# Fitting a nanobody to a Rap1a domain protein

How can a binder cover exposed hydrophobic side chains when acidic ones sit beside them, and burying an unpaired charge is costly? This is the problem posed by a mostly helical site on the Rap1a immunity protein domain-containing protein from Methylophaga.

Target sequence: MKHYIKTLLLLVLYSAVVVAEDEPDKQCLQISSLTGDYFAQRLEGKTMGEMQQATPPEFMHTEFFKVIDLAINLAFTFPESQTEEQVEQAVYDNCLQHKDH

Starting nanobody: EVQLVESGGGLVQPGGSLRLSCAASGFLIRLYRMSWVRQAPGKGLEWIGRINFLGITTYNPSLKSLVTISRDNSKNTLYLQMNSLRAEDTATYYCATLTFSGAYGGMDYWGQGTTVTVSS

Predicted structure:
């Protein structure tokens, strides 16, 4: 787990807010980075089926399987003209906007 | 404390192979996107590739045929295998954890690097 510089004080020093904007949202970062990695594989010609079959068996029975499956499907919703960075940013922003609901 | 320590550099002949190691402490590399980057003397940084927590690798297209990234999660160690080395592969090689390319203010940890010299 990475160490980040965090803002711990809300107002004057290092602010700690109820939702810390300086710290990346862990769940949204996970789905966005996975989607970007699968999108890169899609641009190299890999199919959705190949990505699903390549999922390591140790994840098949974990909570991560739902995230992996979602990331694979999301990677095929973007135009191939977009960059990996654009895909990752779009997925992260969308995840963050809908997390509270 | 987070630390990344590269090793395995040295002098190698053209056409040779070399495996670099990156020992991590203070975090589990299996949970993070890990990268290799190099810097040739007098040049900028060149991204080599990365591996994510599922073991999916992504490579710089110009280097893809020459390098393989792997890891050993039980040793918390990242590897870079390099083959068919040429003089232009002379560089300092770094491992790094780069959380998010350009889109979010990522916190990056870097090793001090290991130097590879390809020379007759």
């Amino acid at each position: 787990m990475k160490h980040y510089i965090k803002t711990l004080l809300l107002l004057v020093l290092y602010s700690a807010v109820v939702v810390a904007e300086d710290e990346p949202d862990k769940q949204c970062l996970q789905i966005s980075s996975l989607t970007g990695d699968y999108f890169a594989q899609r641009l190299e010609g890999k199919t959705m089926g190949e990505m699903q079959q390549a999922t390591p068996p140790e994840f098949m029975h974990t909570e991560f399987f739902k995230v992996i499956d979602l990331a694979i499907n999301l990677a095929f919703t973007f135009p191939e003209s977009q960059t990996e960075e654009q895909v990752e940013q779009a997925v992260y922003d969308n995840c963050l906007q809908h997390k509270d609901h | 404390e987070v630390q990344l320590v590269e090793s395995g550099g040295g002098l190698v002949q053209p056409g040779g192979s070399l495996r670099l190691s990156c020992a991590a402490s203070g975090f589990l590399i299996r949970l993070y996107r890990m990268s290799w980057v190099r810097q040739a003397p007098g040049k900028g940084l060149e991204w080599i590739g990365r591996i994510n927590f599922l073991g999916i690798t992504t490579y710089n297209p110009s280097l893809k045929s020459l390098v393989t990234i792997s890891r050993d999660n039980s040793k918390n160690t990242l590897y870079l295998q390099m083959n068919s080395l040429r003089a232009e592969d002379t560089a300092t090689y770094y491992c790094a954890t780069l959380t998010f390319s350009g889109a979010y203010g990522g916190m990056d940890y870097w090793g001090q690097g290991t130097t590879v010299t390809v020379s007759s």

All structures and binding effects here are computed, not measured. Numbering runs sequentially along each chain, and residues are the nanobody's unless marked as the target's. Each mutant is built on the baseline, the best design so far, and compared with it.

## Phe27→Leu/Arg33→Phe/Arg50→Glu

What happens when two arginines become aromatic and acidic, alongside another CDR1 replacement?

Result: Binding is predicted to diminish. Arg33 in CDR1 and Arg50 in CDR2 both form salt bridges with target Asp37 and Glu84, while Phe27 has no steady contact. The mutant cannot be placed confidently, plausibly because it trades attraction for repulsion.

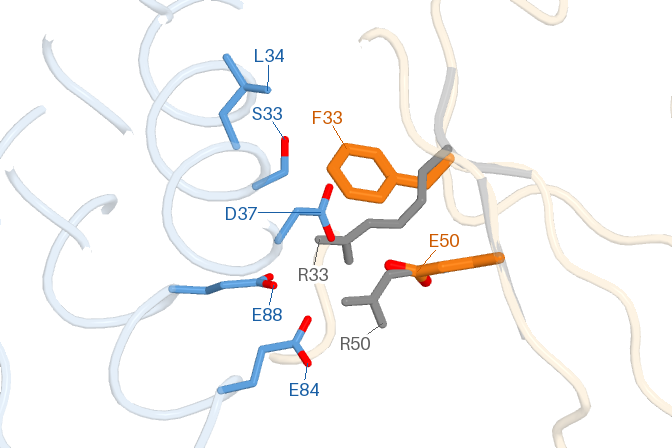
Arg33→Phe/Arg50→Glu on the earlier pose, with old side chains gray, new ones orange, and target residues including Asp37 and Glu84 blue. Only one of the repeated predictions is pictured each time, with dashes for its possible hydrogen bonds; the text goes by what most predictions agree on, which may be fewer bonds.

## Arg50→Lys/Ile56→Asn/Met107→Phe

What about a different cation and an amide in CDR2, plus a ring in CDR3?

Result: Predicted binding is about the same, and the baseline stays. Lys50 keeps both salt bridges, suggesting that charge is what counts there. Ile56 rests against target Tyr38 and Gln41, whereas Asn56 only grazes the latter. Neither residue at 107 makes steady contact.

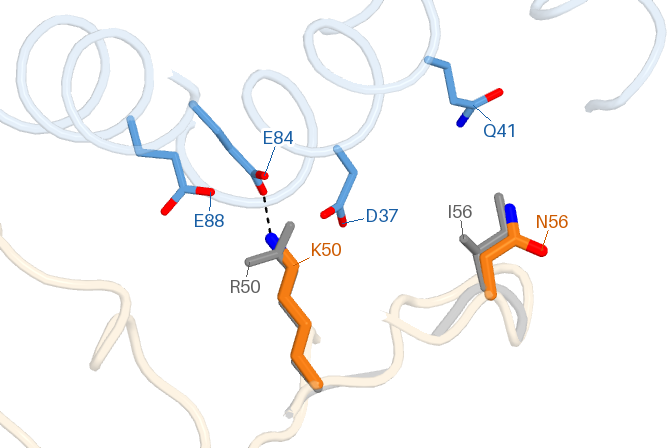
Arg50→Lys/Ile56→Asn on the new pose, near target Asp37, Gln41 and Glu84.

## Asn52→Tyr/Met107→Lys/Tyr109→His

How does a bulkier CDR2 residue fare with two CDR3 replacements?

Result: This mutant is expected to be a weaker binder. Of the original residues, only Asn52 makes steady contact, hydrogen bonding to target Asp37. Tyrosine may not fit there, but no reliable pose emerges.

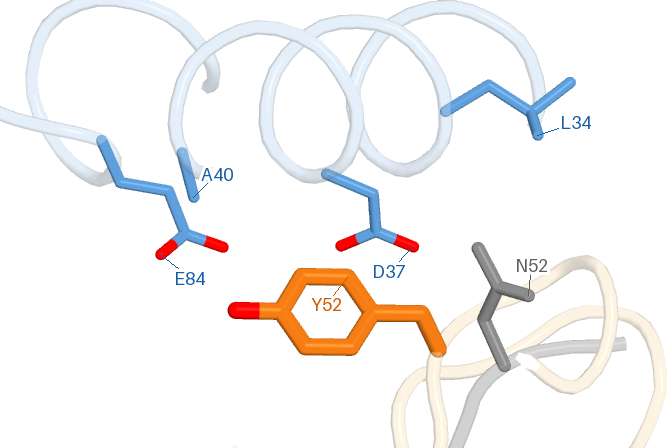
Asn52→Tyr beside target Leu34, Asp37 and Ala40.

## Tyr32→Asn

Does exchanging a CDR1 ring for a small amide matter?

Result: The replacement is predicted to boost binding and joins the baseline. Neither side chain touches the target steadily, so contacts do not explain the gain.

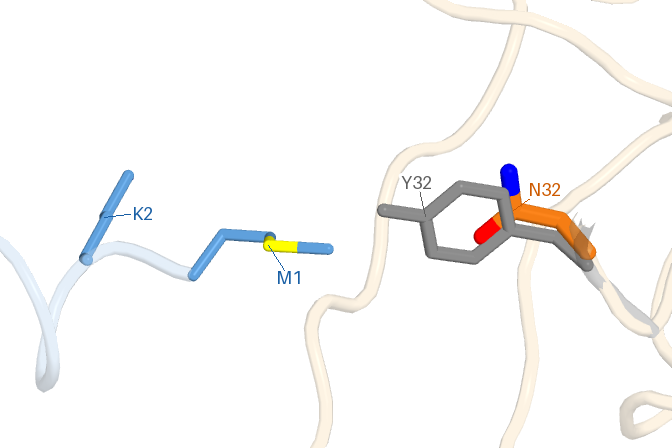
Tyr32→Asn with target Met1 and Lys2.

## Phe53→Leu/Ser101→Ala/Met107→Asn

What follows from smaller side chains in CDR2 and CDR3?

Result: A much stronger binder is expected, and all three are carried forward. Leu53 keeps target Leu34 and exchanges target Phe59 for Phe64. In a shifted pose, the Ala101 backbone hydrogen bonds to target Glu88, and Asn107 to the backbone of target Asp22. These bonds may help, though no replacement is isolated.

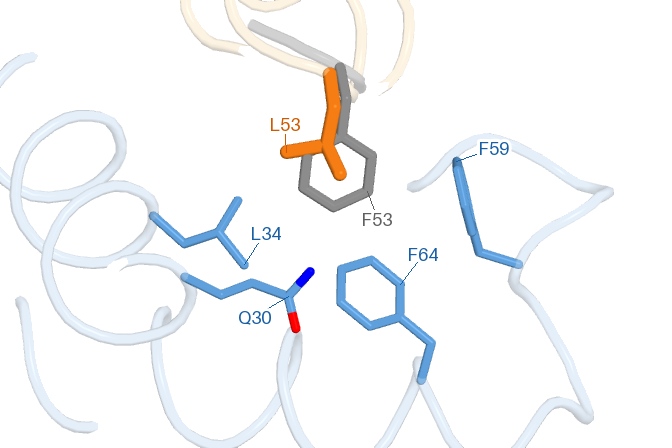
Phe53→Leu among target Leu34, Phe59 and Phe64.

## Asn32→Tyr/Ala101→Ser/Asn107→Met

What if everything except Leu53 returns to the starting sequence?

Result: Predicted binding diminishes. The nanobody sits differently and loses the hydrogen bonds from positions 101 and 107, although Met107 meets target Pro24 and Leu29. Leu53 alone apparently cannot supply the gains so far.

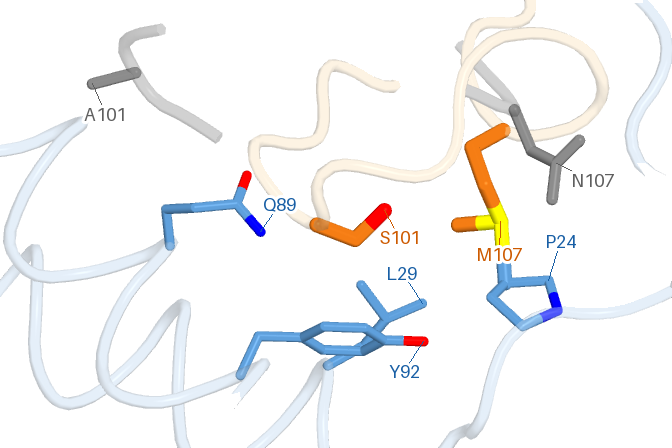
Asn107→Met/Ala101→Ser on the new pose, with target Pro24, Leu29 and Tyr92.

## Arg50→His/Leu54→Val/Phe100→Met

How do shorter CDR2 side chains combine with a flexible one in CDR3?

Result: A weaker binder is expected. His50 offers a hydrogen bond to target Asp37 in place of the salt bridges. Val54 loses target Tyr38 and Phe59, and Met100 loses target Tyr92, so both charge pairing and packing may suffer.

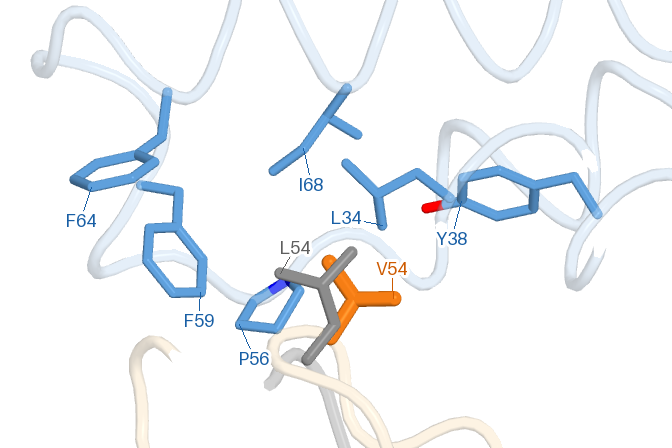
Leu54→Val among target Leu34, Tyr38, Phe59 and Ile68.

## Arg33→Asn/Phe100→Lys/Ala101→His

What if CDR1 gives up a positive charge while CDR3 gains one, plus a histidine?

Result: Binding is predicted to diminish sharply. In the baseline, Arg33 pairs with target Asp37 and Glu88, Phe100 lies against target Leu29, Glu88 and Tyr92, and Ala101 meets target Glu84. The mutant has no dependable pose, and any of the three could contribute.

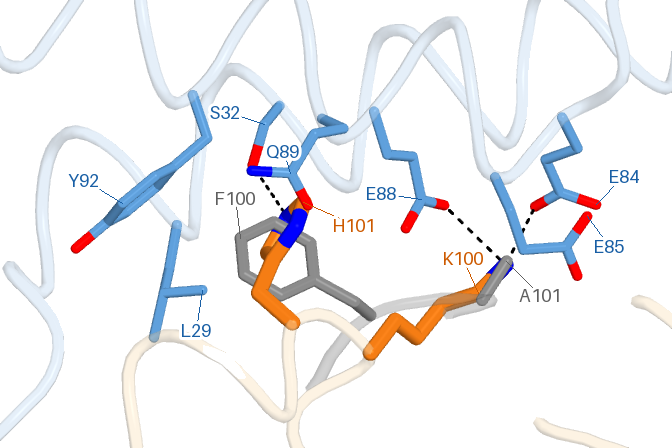
Phe100→Lys/Ala101→His near target Leu29, Glu88 and Tyr92.

## Arg33→Asn

What does this CDR1 replacement do alone?

Result: It too is expected to give a far weaker binder. Arg33 supplies salt bridges and a hydrogen bond to the backbone of target Ser33. Asparagine probably lacks the necessary charge and reach, and the placement becomes uncertain.

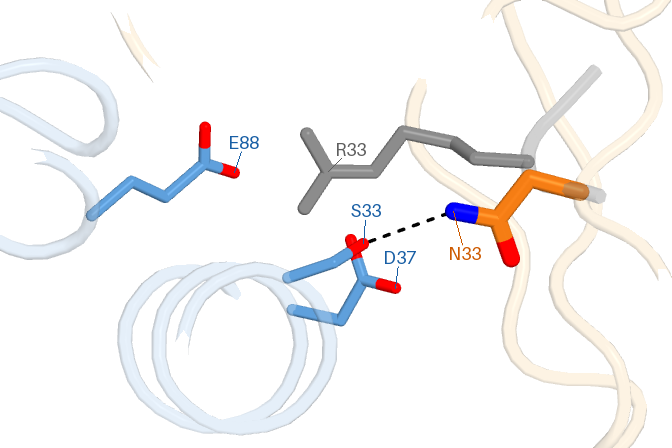
Arg33→Asn facing target Ser33, Asp37 and Glu88.

## Thr58→Asp

How does an acid fare at the edge of CDR2?

Result: The replacement is predicted to diminish binding. Thr58 only brushes the target, but Asp58 sits close to target Glu44. Repulsion may drive the accompanying shift, in which Ile56 loses its packing.

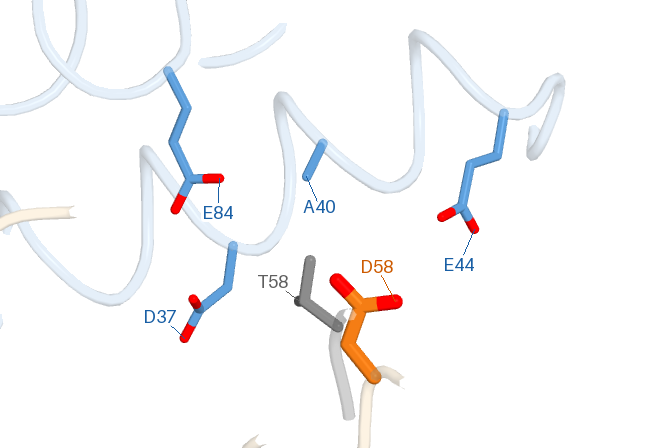
Thr58→Asp near target Ala40 and Glu44.

## Arg33→Leu

What does a hydrophobic side chain do at this CDR1 position?

Result: Predicted binding diminishes greatly. Leucine cannot reproduce arginine's hydrogen bond or salt bridges, which likely explains why no convincing complex is modelled.

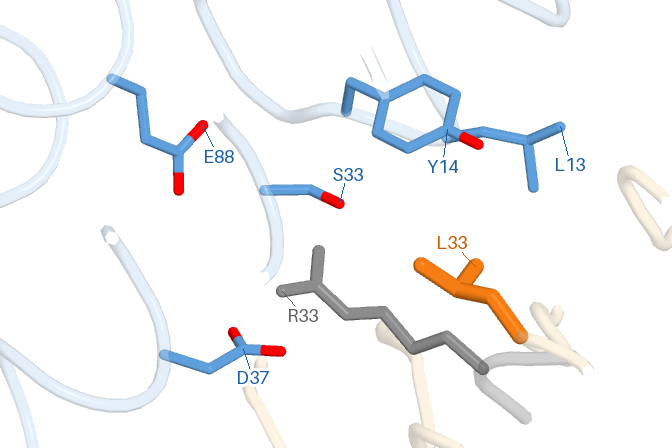
Arg33→Leu with target Ser33, Asp37 and Glu88.

## Arg50→Lys/Leu54→His/Phe100→Leu

What happens when Lys50 comes with a CDR2 histidine and a CDR3 leucine?

Result: This mutant is expected to be a much weaker binder. Its pose is unresolved, but Lys50 is tolerated in an earlier mutant, so suspicion falls on the others. Polar histidine may suit target Leu34, Phe59 and Ile68 less well than Leu54 does, and Leu100 lacks the broad ring.

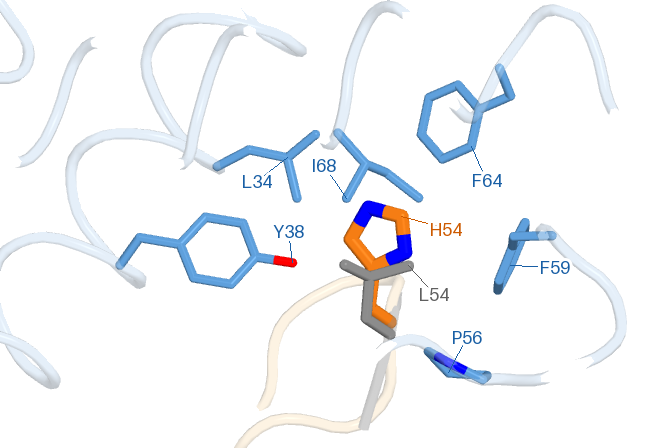
Leu54→His on the earlier pose, among target Leu34, Phe59 and Ile68.

## Phe100→Leu/Gly102→Asp/Asn107→Ile

How does CDR3 respond to two aliphatic residues and an acid?

Result: Binding is predicted to diminish substantially. Leu100 keeps target Glu88 but loses target Leu29 and Tyr92, and Ile107 drops the hydrogen bond to target Asp22. Gly102 skims target Glu85, whereas Asp102 finds no steady partner.

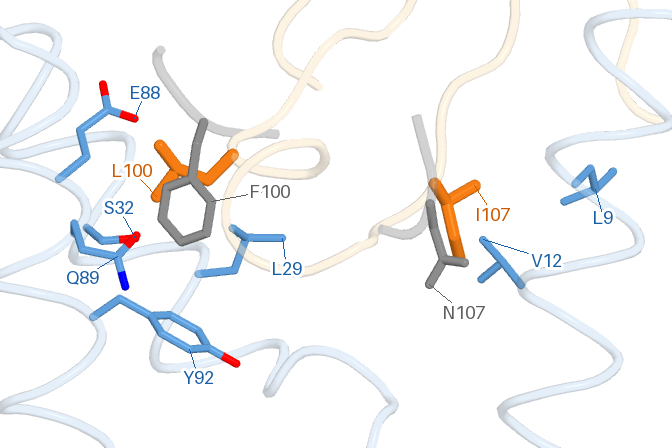
Phe100→Leu/Asn107→Ile with target Leu29, Glu88 and Tyr92.

## Thr58→Ile/Thr99→Ser/Tyr104→Arg

What about a more hydrophobic CDR2 edge, with serine and arginine in CDR3?

Result: Together they are predicted to boost binding, giving a new baseline. Ile58 settles against target Ala40, and Arg104 against target Tyr92, where Tyr104 has no steady contact. These gains may outweigh position 99 losing target Leu29. The added positive charge could also suit the acidic surface, though Arg104 shows no salt bridge.

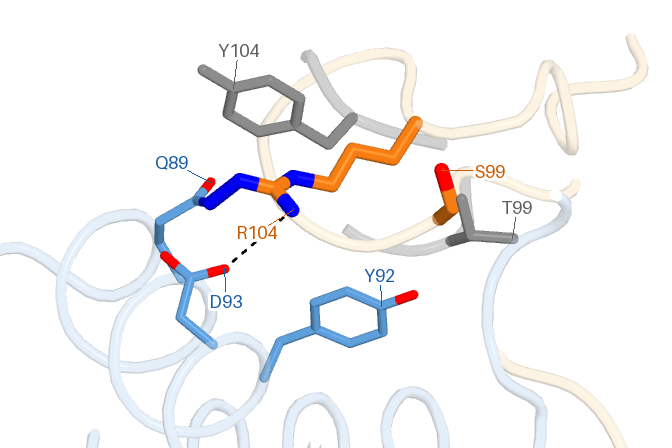
Tyr104→Arg/Thr99→Ser on the new pose, near target Gln89, Tyr92 and Asp93.

## Asn52→Pro/Ile56→Glu/Phe100→Met

How do proline and glutamate in CDR2 combine with methionine in CDR3?

Result: A far weaker binder is expected. There is no trustworthy pose to inspect, but proline cannot donate Asn52's hydrogen bond to target Asp37, and Glu56 puts charge where isoleucine covers target Tyr38.

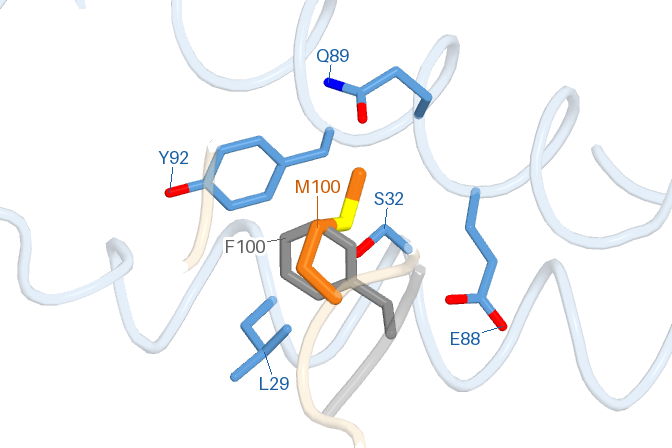
Phe100→Met beside target Leu29, Glu88 and Tyr92.

## Ile58→Asp/Ala101→Ser/Arg104→Phe

What if CDR2 gains an acid while CDR3 gains a hydroxyl and a ring?

Result: Predicted binding diminishes markedly. Asp58 gives up target Ala40 and again approaches target Glu44, consistent with repulsion. Phe104 leaves target Tyr92, and Ser101's new contact with that ring apparently does not compensate.

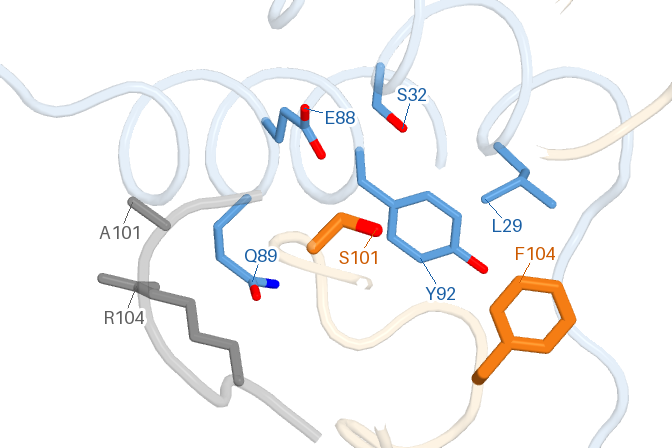
Ala101→Ser/Arg104→Phe on the new pose, with target Leu29, Gln89 and Tyr92.

## Arg30→His/Ile56→Thr/Asn107→Met

What comes of one replacement in each CDR?

Result: The mutant is expected to be a much weaker binder. Thr56 loses target Tyr38 and scarcely reaches target Gln41, while Leu54 also leaves that tyrosine. Positions 30 and 107 make little contact either way, so contacts may explain only part of the drop.

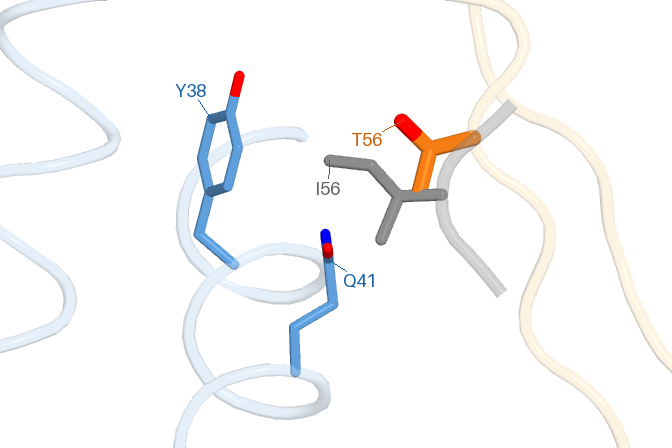
Ile56→Thr beside target Tyr38 and Gln41.

## Arg30→Phe/Arg50→Gln/Ala101→Ser

What if arginines in CDR1 and CDR2 turn neutral, alongside a CDR3 serine?

Result: Binding is predicted to diminish steeply. Arg30 and Ala101 have little contact in this baseline, so losing Arg50's salt bridges is the likeliest cause, though the mutant's pose is too uncertain to check.

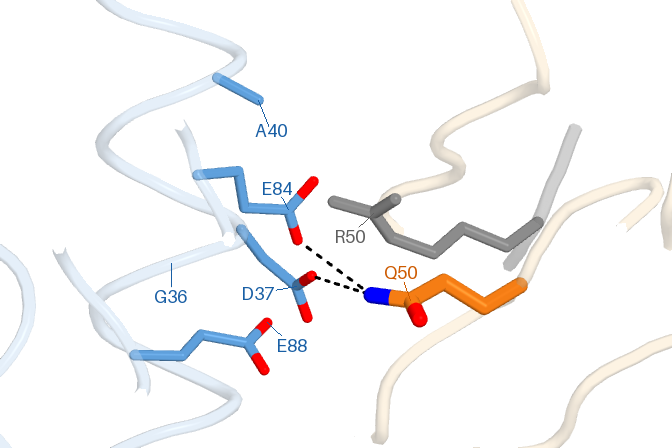
Arg50→Gln facing target Asp37 and Glu84.

## Arg33→His

How does histidine compare with arginine in CDR1?

Result: A far weaker binder is predicted. Shorter and mostly neutral, histidine probably cannot bridge target Asp37 and Glu88, and no clear binding arrangement emerges.

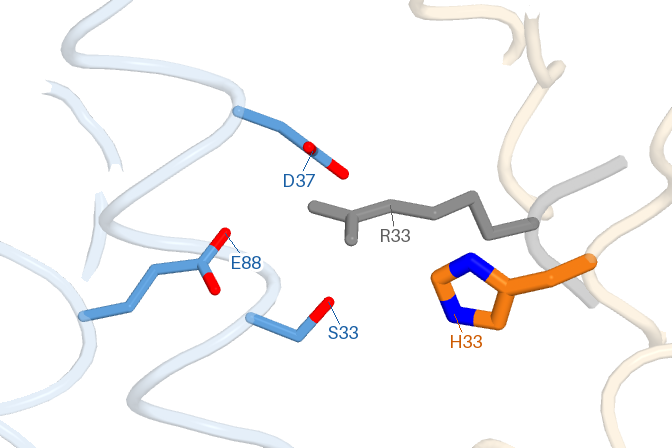
Arg33→His near target Ser33, Asp37 and Glu88.

## What this target wants

The best design carries Tyr32→Asn/Phe53→Leu/Thr58→Ile/Thr99→Ser/Ser101→Ala/Tyr104→Arg/Met107→Asn. Its interface is modelled confidently, and it is expected to be a much stronger binder than the start.

Final nanobody: EVQLVESGGGLVQPGGSLRLSCAASGFLIRLNRMSWVRQAPGKGLEWIGRINLLGITIYNPSLKSLVTISRDNSKNTLYLQMNSLRAEDTATYYCATLSFAGARGGNDYWGQGTTVTVSS

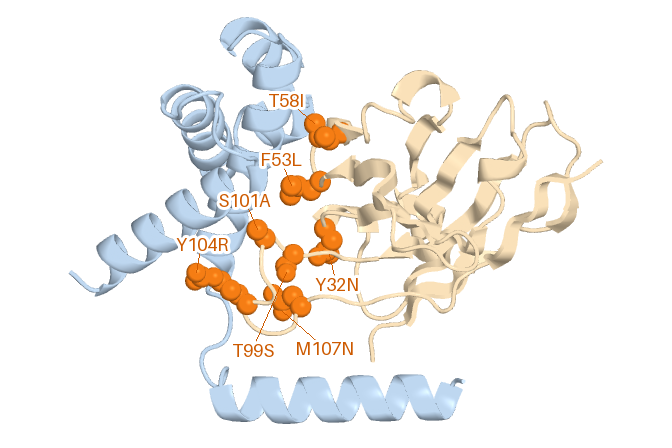
The final complex, with the target pale blue, the nanobody pale orange, and replaced side chains as orange spheres.

The predictions favor long, positive side chains facing target Asp37, Glu84 and Glu88. Arg33 has the clearest support, since asparagine, leucine and histidine each greatly diminish predicted binding alone. Position 50 appears to accept arginine or lysine. Asn52 adds a hydrogen bond to target Asp37, and framework Lys64 pairs with target Glu44.

Beside these charges, the models favor aliphatic packing: Leu53 and Leu54 around target Leu34, Ile56 against target Tyr38, and Ile58 against target Ala40. In CDR3 they favor Phe100 on target Glu88 and Arg104 on target Tyr92. These preferences rest on combined replacements, so they are less certain.

The predictions argue against neutralizing positions 33 or 50, putting smaller or polar residues at 54, 56 or 100, and placing an acid at 58 next to target Glu44.